# Mutating a nanobody against a bacterial sensor kinase

The surface this nanobody covers is mostly helical, with a short loop at one edge. Methionines, leucines and a tyrosine give it a hydrophobic middle, bordered by charged and polar side chains. It belongs to a two-component sensor kinase/response regulator from Enterobacteriaceae, and the sequence may represent just one domain. Nothing here was measured: every structure and every effect on binding comes from computer prediction.

Target: MTPEVNEIVVNPNATLDWQLALRQAAGKTDLARDMLQMLLDFLPEVRNKVEEQLVGENPEGLVDLIHKLHGSCGYSGVPRMKNLCQLIEQQLRSGTKEEDLEPELLELLDEMDNVAREASKILGNGRLVE

Starting nanobody: QVQLQESGGGLVQPGGSLRLSCAASGSTSSVDLYGWYRQAPGKQRELVAAILTEDVTMYADSVKGRFTISRDNAKNTVYLQMNSLKPEDTAVYYCTALVLAADPQYWGQGTQVTVSS

Predicted starting complex, target first:
Amino acid sequence: MTPEVNEIVVNPNATLDWQLALRQAAGKTDLARDMLQMLLDFLPEVRNKVEEQLVGENPEGLVDLIHKLHGSCGYSGVPRMKNLCQLIEQQLRSGTKEEDLEPELLELLDEMDNVAREASKILGNGRLVE
Amino acid sequence: QVQLQESGGGLVQPGGSLRLSCAASGSTSSVDLYGWYRQAPGKQRELVAAILTEDVTMYADSVKGRFTISRDNAKNTVYLQMNSLKPEDTAVYYCTALVLAADPQYWGQGTQVTVSS
């Protein structure tokens, strides 16, 4: 039997991959849960900025906020949202205008909802209390 | 190997501020994440702030807006600026470092923060 080692992306379209989250936290379950919760706590701020962009307000700092979300996704087992953030950030830094990425931004908003829904199953009603 | 030494804890009144420092030494170029955990008496340790690659920061809701994690790579030092401190922040604060390639999570010895009137 060959152990599965370093399967980088088993399903790049998965909303939440808890096995990936555990690997990205070096097998430390408490750390993986903390990182996922911190990601969830950050999502409303990103949502607000994306929504401002989608209604034409052209807020400052969108690319920096997407970068922060992208980094946070790297330790939280959320491959689909991570890939969306990566695409959006790469396009924005290469000069693509925000209005030309509205389909991707809408997709990101939808994926934030998907992540929140799936993460609630792992975290229950929040952090474990002990 | 990474060694971590915390400093900057102490007794402070509610509403006050403290800055914790964590001096890192050893194989620090391999560290993927630095963080601050805290443990209050009778409670589990909880992660309150993390600083990731490219200086991406994350915070627990209970400290967001009051605590700031930062890093000075030239000094190999991680900081936790704690403002608007509350009695609930009373805990031993531990600096931690995660090295994904090497498996272990490294810990400092802890520094006591006490918020009391």
């Amino acid at each position: 039997m060959t152990p599965e080692v370093n399967e980088i992306v088993v399903n790049p379209n998965a909303t939440l991959d808890w096995q990936l989250a555990l690997r990205q936290a070096a097998g430390k379950t408490d750390l993986a849960r903390d990182m996922l919760q911190m990601l969830l706590d950050f999502l409303p701020e990103v949502r607000n900025k994306v929504e401002e962009q989608l209604v034409g307000e052209n807020p400052e700092g969108l690319v920096d906020l997407i970068h922060k979300l992208h980094g946070s996704c790297g330790y939280s087992g959320v491959p689909r949202m991570k890939n969306l953030c990566q695409l959006i950030e790469q396009q924005l830094r290469s000069g693509t205008k925000e209005e030309d990425l509205e389909p991707e931004l809408l997709e990101l908003l939808d994926e934030m909802d998907n992540v929140a829904r799936e993460a609630s199953k792992i975290l229950g009603n929040g952090r474990l209390v002990e | 190997q990474v060694q971590l030494q915390e400093s900057g804890g102490g007794l402070v009144q509610p509403g006050g501020s403290l800055r914790l420092s964590c001096a890192a030494s050893g194989s620090t170029s391999s560290v993927d994440l630095y963080g601050w955990y805290r443990q209050a008496p009778g409670k589990q340790r909880e992660l309150v702030a993390a600083i990731l690659t490219e200086d991406v920061t994350m915070y627990a809701d209970s400290v967001k807006g009051r605590f700031t994690i930062s890093r000075d790579n030239a000094k190999n030092t991680v900081y936790l600026q704690m403002n608007s401190l509350k009695p609930e922040d009373t805990a031993v604060y531990y600096c931690t470092a995660l090295v994904l390639a090497a498996d272990p999570q490294y810990w400092g010895q802890g520094t006591q923060v006490t918020v009391s009137s």

Residues are numbered sequentially along each chain, without an antibody numbering scheme. At the start, the binder's CDR2 lies across the target's helices, with binder M58 against target M35, M38, L39 and S72. Binder framework residues meet target D34, M38 and D41, while CDR3 reaches target Q24, L31 and Y75. Every mutation is in the binder, and each variant is compared with its parent, the best design up to that point.

1. What does D103N do in CDR3? Computed binding goes up. The aspartate only grazes A26 and K28 in the target's loop, whereas the asparagine settles against A26. The two side chains are nearly the same shape, so a neutral amide probably sits more comfortably than a charge beside the alanine's methyl group. This variant becomes the parent.

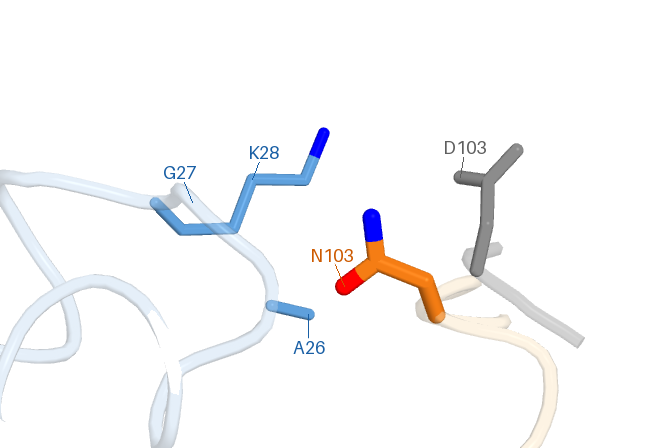
D103N is shown near target A26, G27 and K28, with the old side chain in gray, the new one in orange and target residues in blue. In every panel, a dashed line is a polar contact in that particular model; the text follows the consensus of the predictions, so the two can differ.

2. How does V56I, in CDR2, fare? It raises computed binding. In the parent, valine rests against target K68, and isoleucine keeps that contact while also reaching G71. Glycine has no side chain and leaves a shallow hollow on a helix, which the extra carbon of isoleucine plausibly helps to fill. V56I is carried forward.

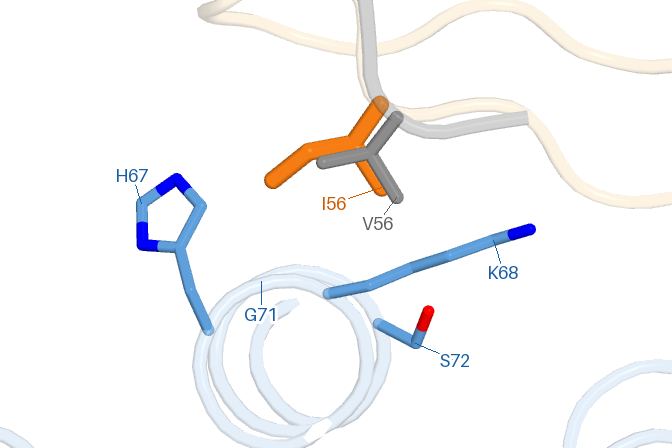
V56I is shown with target H67, K68, G71 and S72.

3. What follows from Q105D, toward the end of CDR3? Computed binding falls sharply. The glutamine has only slight contact with target K28 and L31, yet with aspartate the nanobody can no longer be placed reliably on the target. An acid near a lysine might look attractive, but aspartate is also shorter than glutamine and interacts differently with its own loop. The parent keeps Q105.

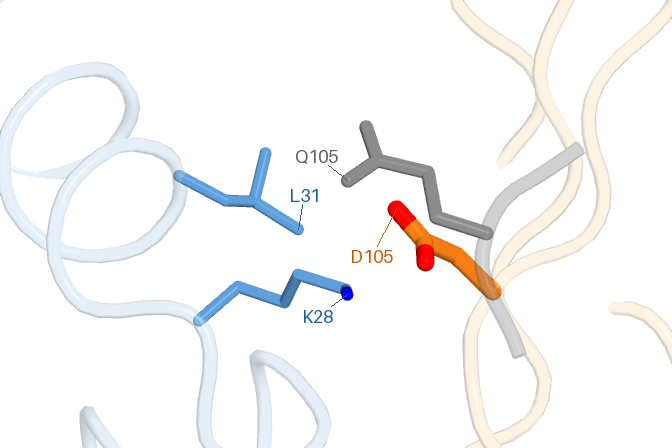
Q105D is shown with target K28 and L31.

4. And Q105A, at the same position? Again computed binding drops steeply, and the predicted complex is uncertain. Alanine is uncharged, so charge alone cannot account for both results. Both replacements lose glutamine's length and its amide, which may support the shape of CDR3 or its approach to target K28 and L31. Those light contacts do not by themselves explain so large an effect. The parent is unchanged.

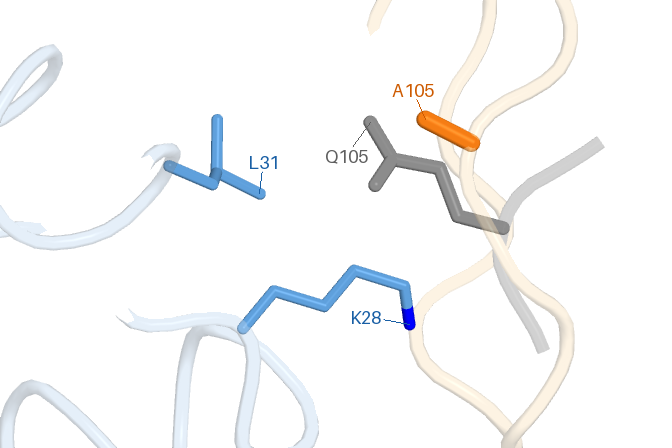
Q105A is shown with target K28 and L31.

5. What happens with N103I in CDR3? There is a large fall in computed binding. Asparagine lies against target A26, while the isoleucine variant has no dependable position on the target. A hydrophobic side chain might seem a natural partner for alanine, but isoleucine branches close to the backbone and cannot hydrogen-bond through its side chain. Since aspartate and asparagine both allow a defined complex, this spot seems to suit a small polar residue. N103 stays.

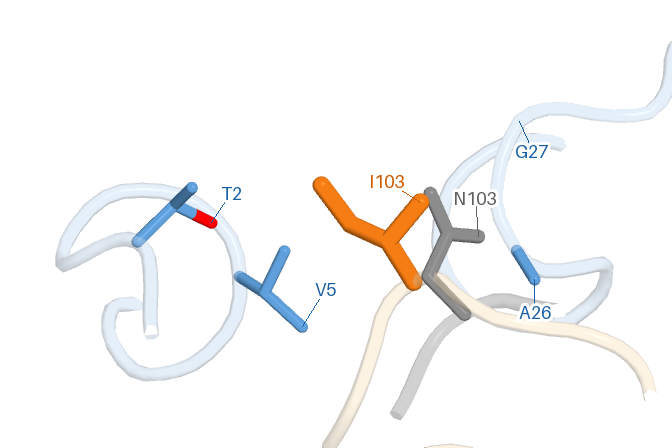
N103I is shown with target T2, V5, A26 and G27.

6. How does the CDR2 pair E54I+Y59F behave? Computed binding goes far down. In the parent, E54 forms a hydrogen bond to target H67, and Y59 brushes target M38 and D41. The variant gives up both the carboxylate and the tyrosine hydroxyl, and no trustworthy complex emerges. Losing the bond to H67 is a plausible cause, but neither mutation is tested alone. Both are discarded.

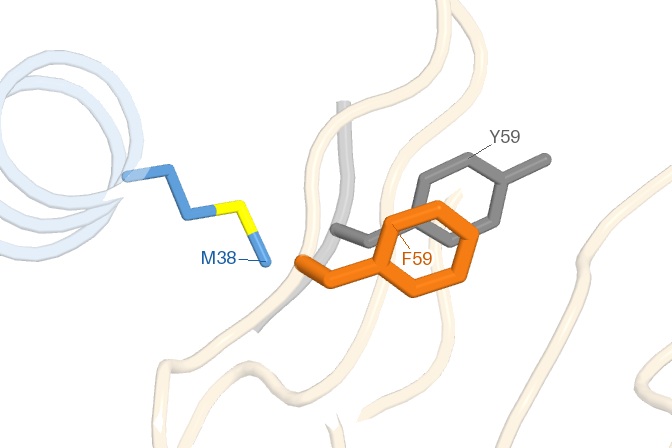
Y59F is shown with target M38.

7. What is the effect of P104E in CDR3? Computed binding rises strongly. The proline makes no consistent contact with the target, and the glutamate just skims target A26. Elsewhere, binder M58 loses its contact with target L39. These changes do not explain the gain. One possibility is that removing proline's backbone constraint lets CDR3 position its neighboring residues better. P104E joins the parent.

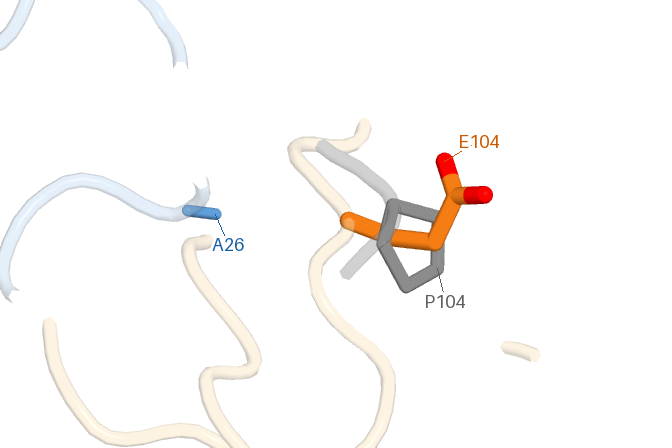
P104E is shown with target A26.

8. Does T57R, in CDR2, make a difference? Computed binding stays about level. Threonine and arginine both hydrogen-bond to target K68 through the backbone, which probably explains why such different side chains are interchangeable. Binder T53 also gains a hydrogen bond to target Y75, with no evident net benefit. The parent retains T57.

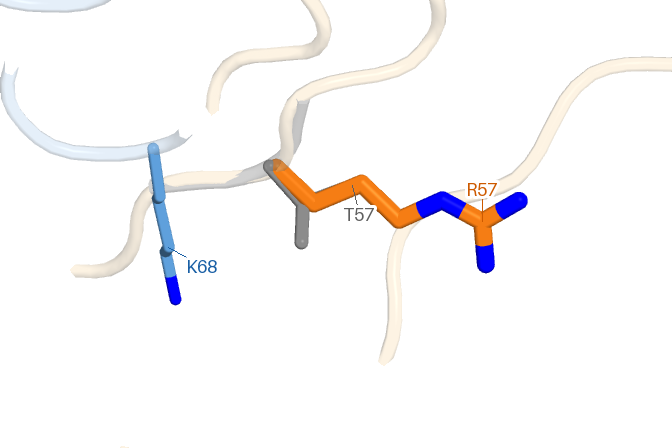
T57R is shown with target K68.

9. What comes of L52F in CDR2? It leaves computed binding essentially unchanged. Leucine contacts target Y75, and the larger phenylalanine spreads over M35, G71 and S72 as well. There appears to be room for an aromatic ring, but covering more surface does not automatically improve a design. L52 remains.

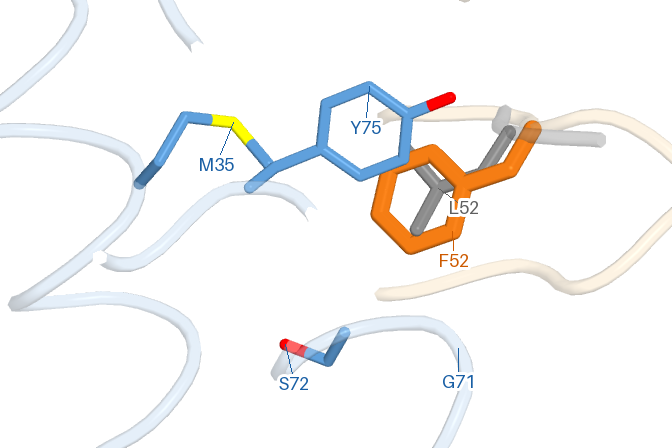
L52F is shown with target M35, G71, S72 and Y75.

10. What about L52F+I56L, both in CDR2? Computed binding goes down. Phenylalanine makes the same contacts as before. At position 56, the parent's isoleucine sits firmly against target H67 and K68, while leucine meets H67, K68 and G71 only loosely. Because L52F alone is neutral, I56L is the likelier cause, though the two could interact. Leucine has the same atoms as isoleucine but branches farther from the backbone, which may fit this stretch of helix less well. Neither mutation is kept.

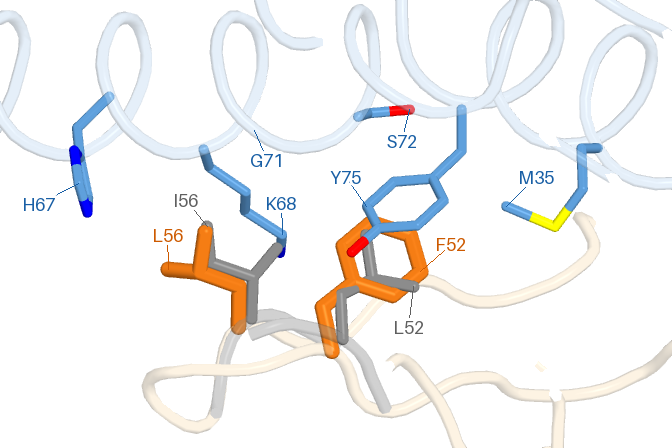
L52F+I56L is shown with target M35, H67, K68, G71, S72 and Y75.

11. Where does M58S, in CDR2, lead? It lowers computed binding. The parent's methionine touches target M38, F42, K68 and S72, bridging neighboring helices, whereas serine reaches only M38. A short polar side chain probably leaves empty a largely hydrophobic groove that the long, flexible methionine fills. M58 is retained.

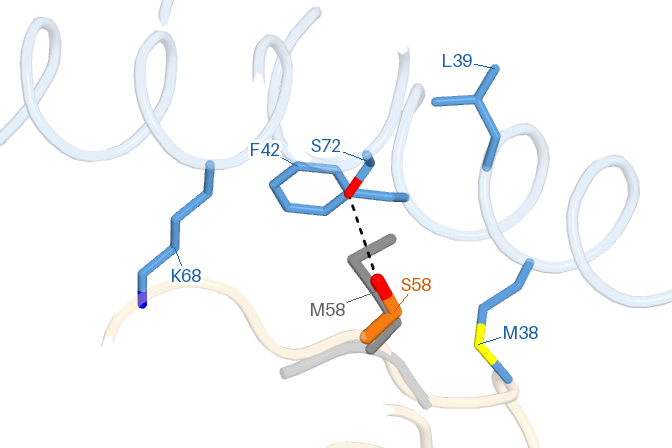
M58S is shown with target M38, L39, F42, K68 and S72.

12. How does L98I do in CDR3? Computed binding holds roughly steady. Leucine lies against target A25, A26 and L31, and isoleucine keeps only L31. Meanwhile, binder D61 gains a backbone hydrogen bond to target D41. Either these changes offset each other, or the hydrophobic contact with L31 is the main contribution of this position. The parent keeps L98.

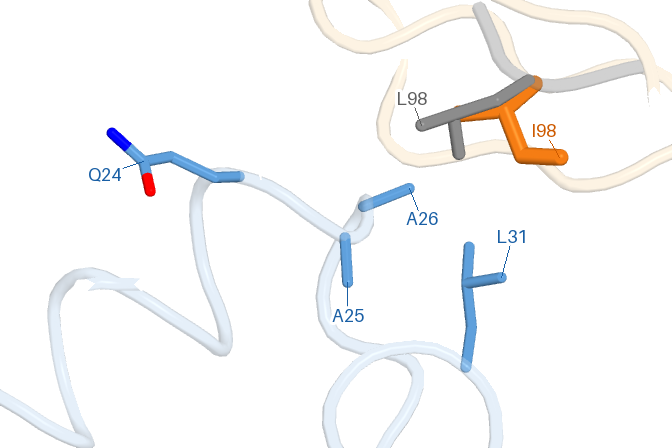
L98I is shown with target Q24, A25, A26 and L31.

13. What does D32N+T53P, spanning CDR1 and CDR2, bring? Computed binding increases. D32 makes a backbone hydrogen bond to target Y75, and N32 instead lies against that residue. T53 hardly reaches Y75, while P53 nestles against it. Proline rings often pair well with aromatic rings, and a neutral amide may be easier to bury than an acid. Either could contribute, as they are not tested separately. Both enter the parent.

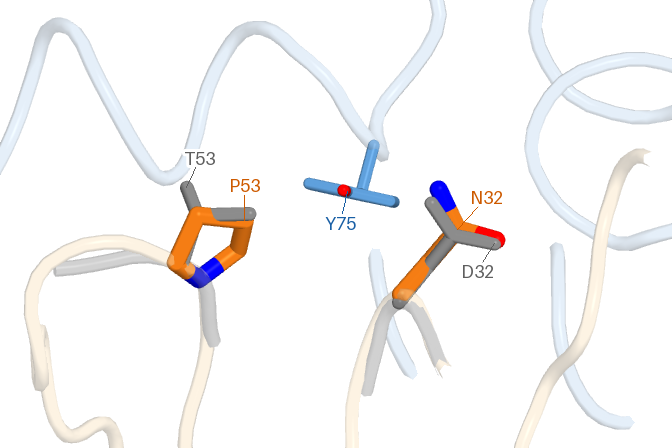
D32N+T53P is shown with target Y75.

14. How does L98I behave in this new parent? Once more, computed binding is about the same. Leucine now touches target Y75 as well as A25, A26 and L31, and isoleucine again keeps only L31. Binder L100 picks up target A25, while binder M58 loses target K68. The repeated result suggests that either hydrophobic shape serves as long as L31 is covered. L98 stays in place.

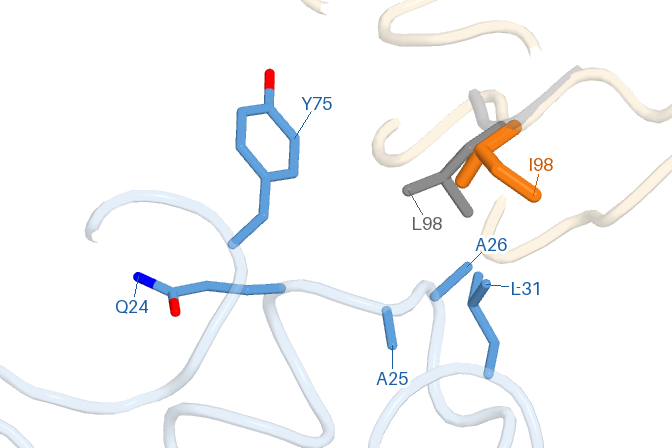
L98I is shown with target Q24, A25, A26, L31 and Y75.

15. Does Y59M, in CDR2, change anything? There is no appreciable shift in computed binding. Tyrosine lightly touches target M38 and D41, and methionine makes only glancing contact with M38. Neither ring nor hydroxyl seems essential here. That points toward E54I as the cause of the drop with E54I+Y59F, without proving it. Y59M is not adopted.

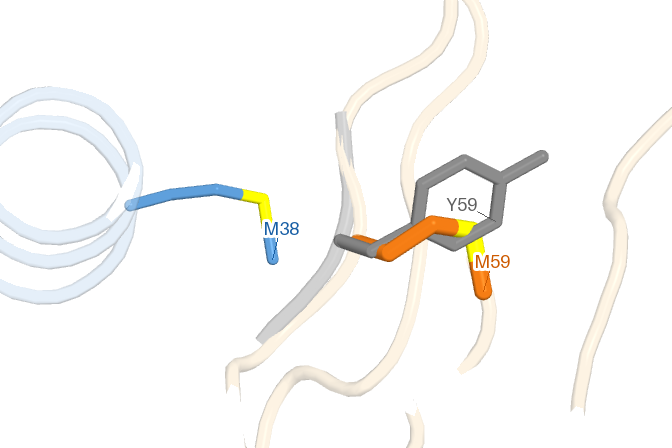
Y59M is shown with target M38.

The best design overall is variant 13, which carries D32N+T53P+V56I+D103N+P104E. Its computed binding is far above that of the starting nanobody, and its interface is predicted with confidence.

Final nanobody: QVQLQESGGGLVQPGGSLRLSCAASGSTSSVNLYGWYRQAPGKQRELVAAILPEDITMYADSVKGRFTISRDNAKNTVYLQMNSLKPEDTAVYYCTALVLAANEQYWGQGTQVTVSS

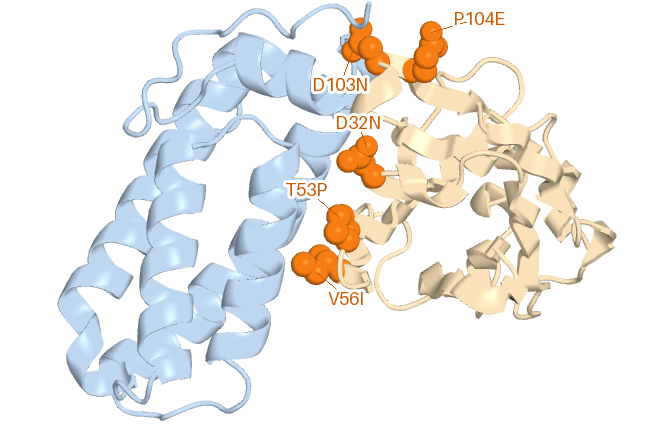
The whole final complex is shown with the target in pale blue, the binder in pale orange and side chains that differ from the start as orange spheres.

On the target's helices, the predictions favor hydrophobic side chains of suitable reach and shape. That means a long one at binder position 58 for the groove lined by target M38 and F42, and isoleucine at 56 against target H67 and K68. Target Y75 is surrounded by binder N32, L33, L52, P53 and L98, and either leucine or isoleucine at 98 covers target L31. Polar contacts complete the modelled interface: binder E54 bonds to target H67, binder Y37 to target D34, the backbone of binder T57 to target K68, and binder K64 to the backbone of target D41. Binder D61 remains close to the like charge of D41, an arrangement no variant tests.

At the target's A26–K28 loop, the predictions favor asparagine at binder position 103, glutamate over proline at 104 and glutamine at 105. Positions 57 and 59 tolerate the single replacements tried, and phenylalanine at 52 adds no computed benefit. The predictions argue against serine at 58, isoleucine at 103 and shortening Q105 to aspartate or alanine. Less directly, they also discourage leucine at 56 and giving up the hydrogen bond from E54.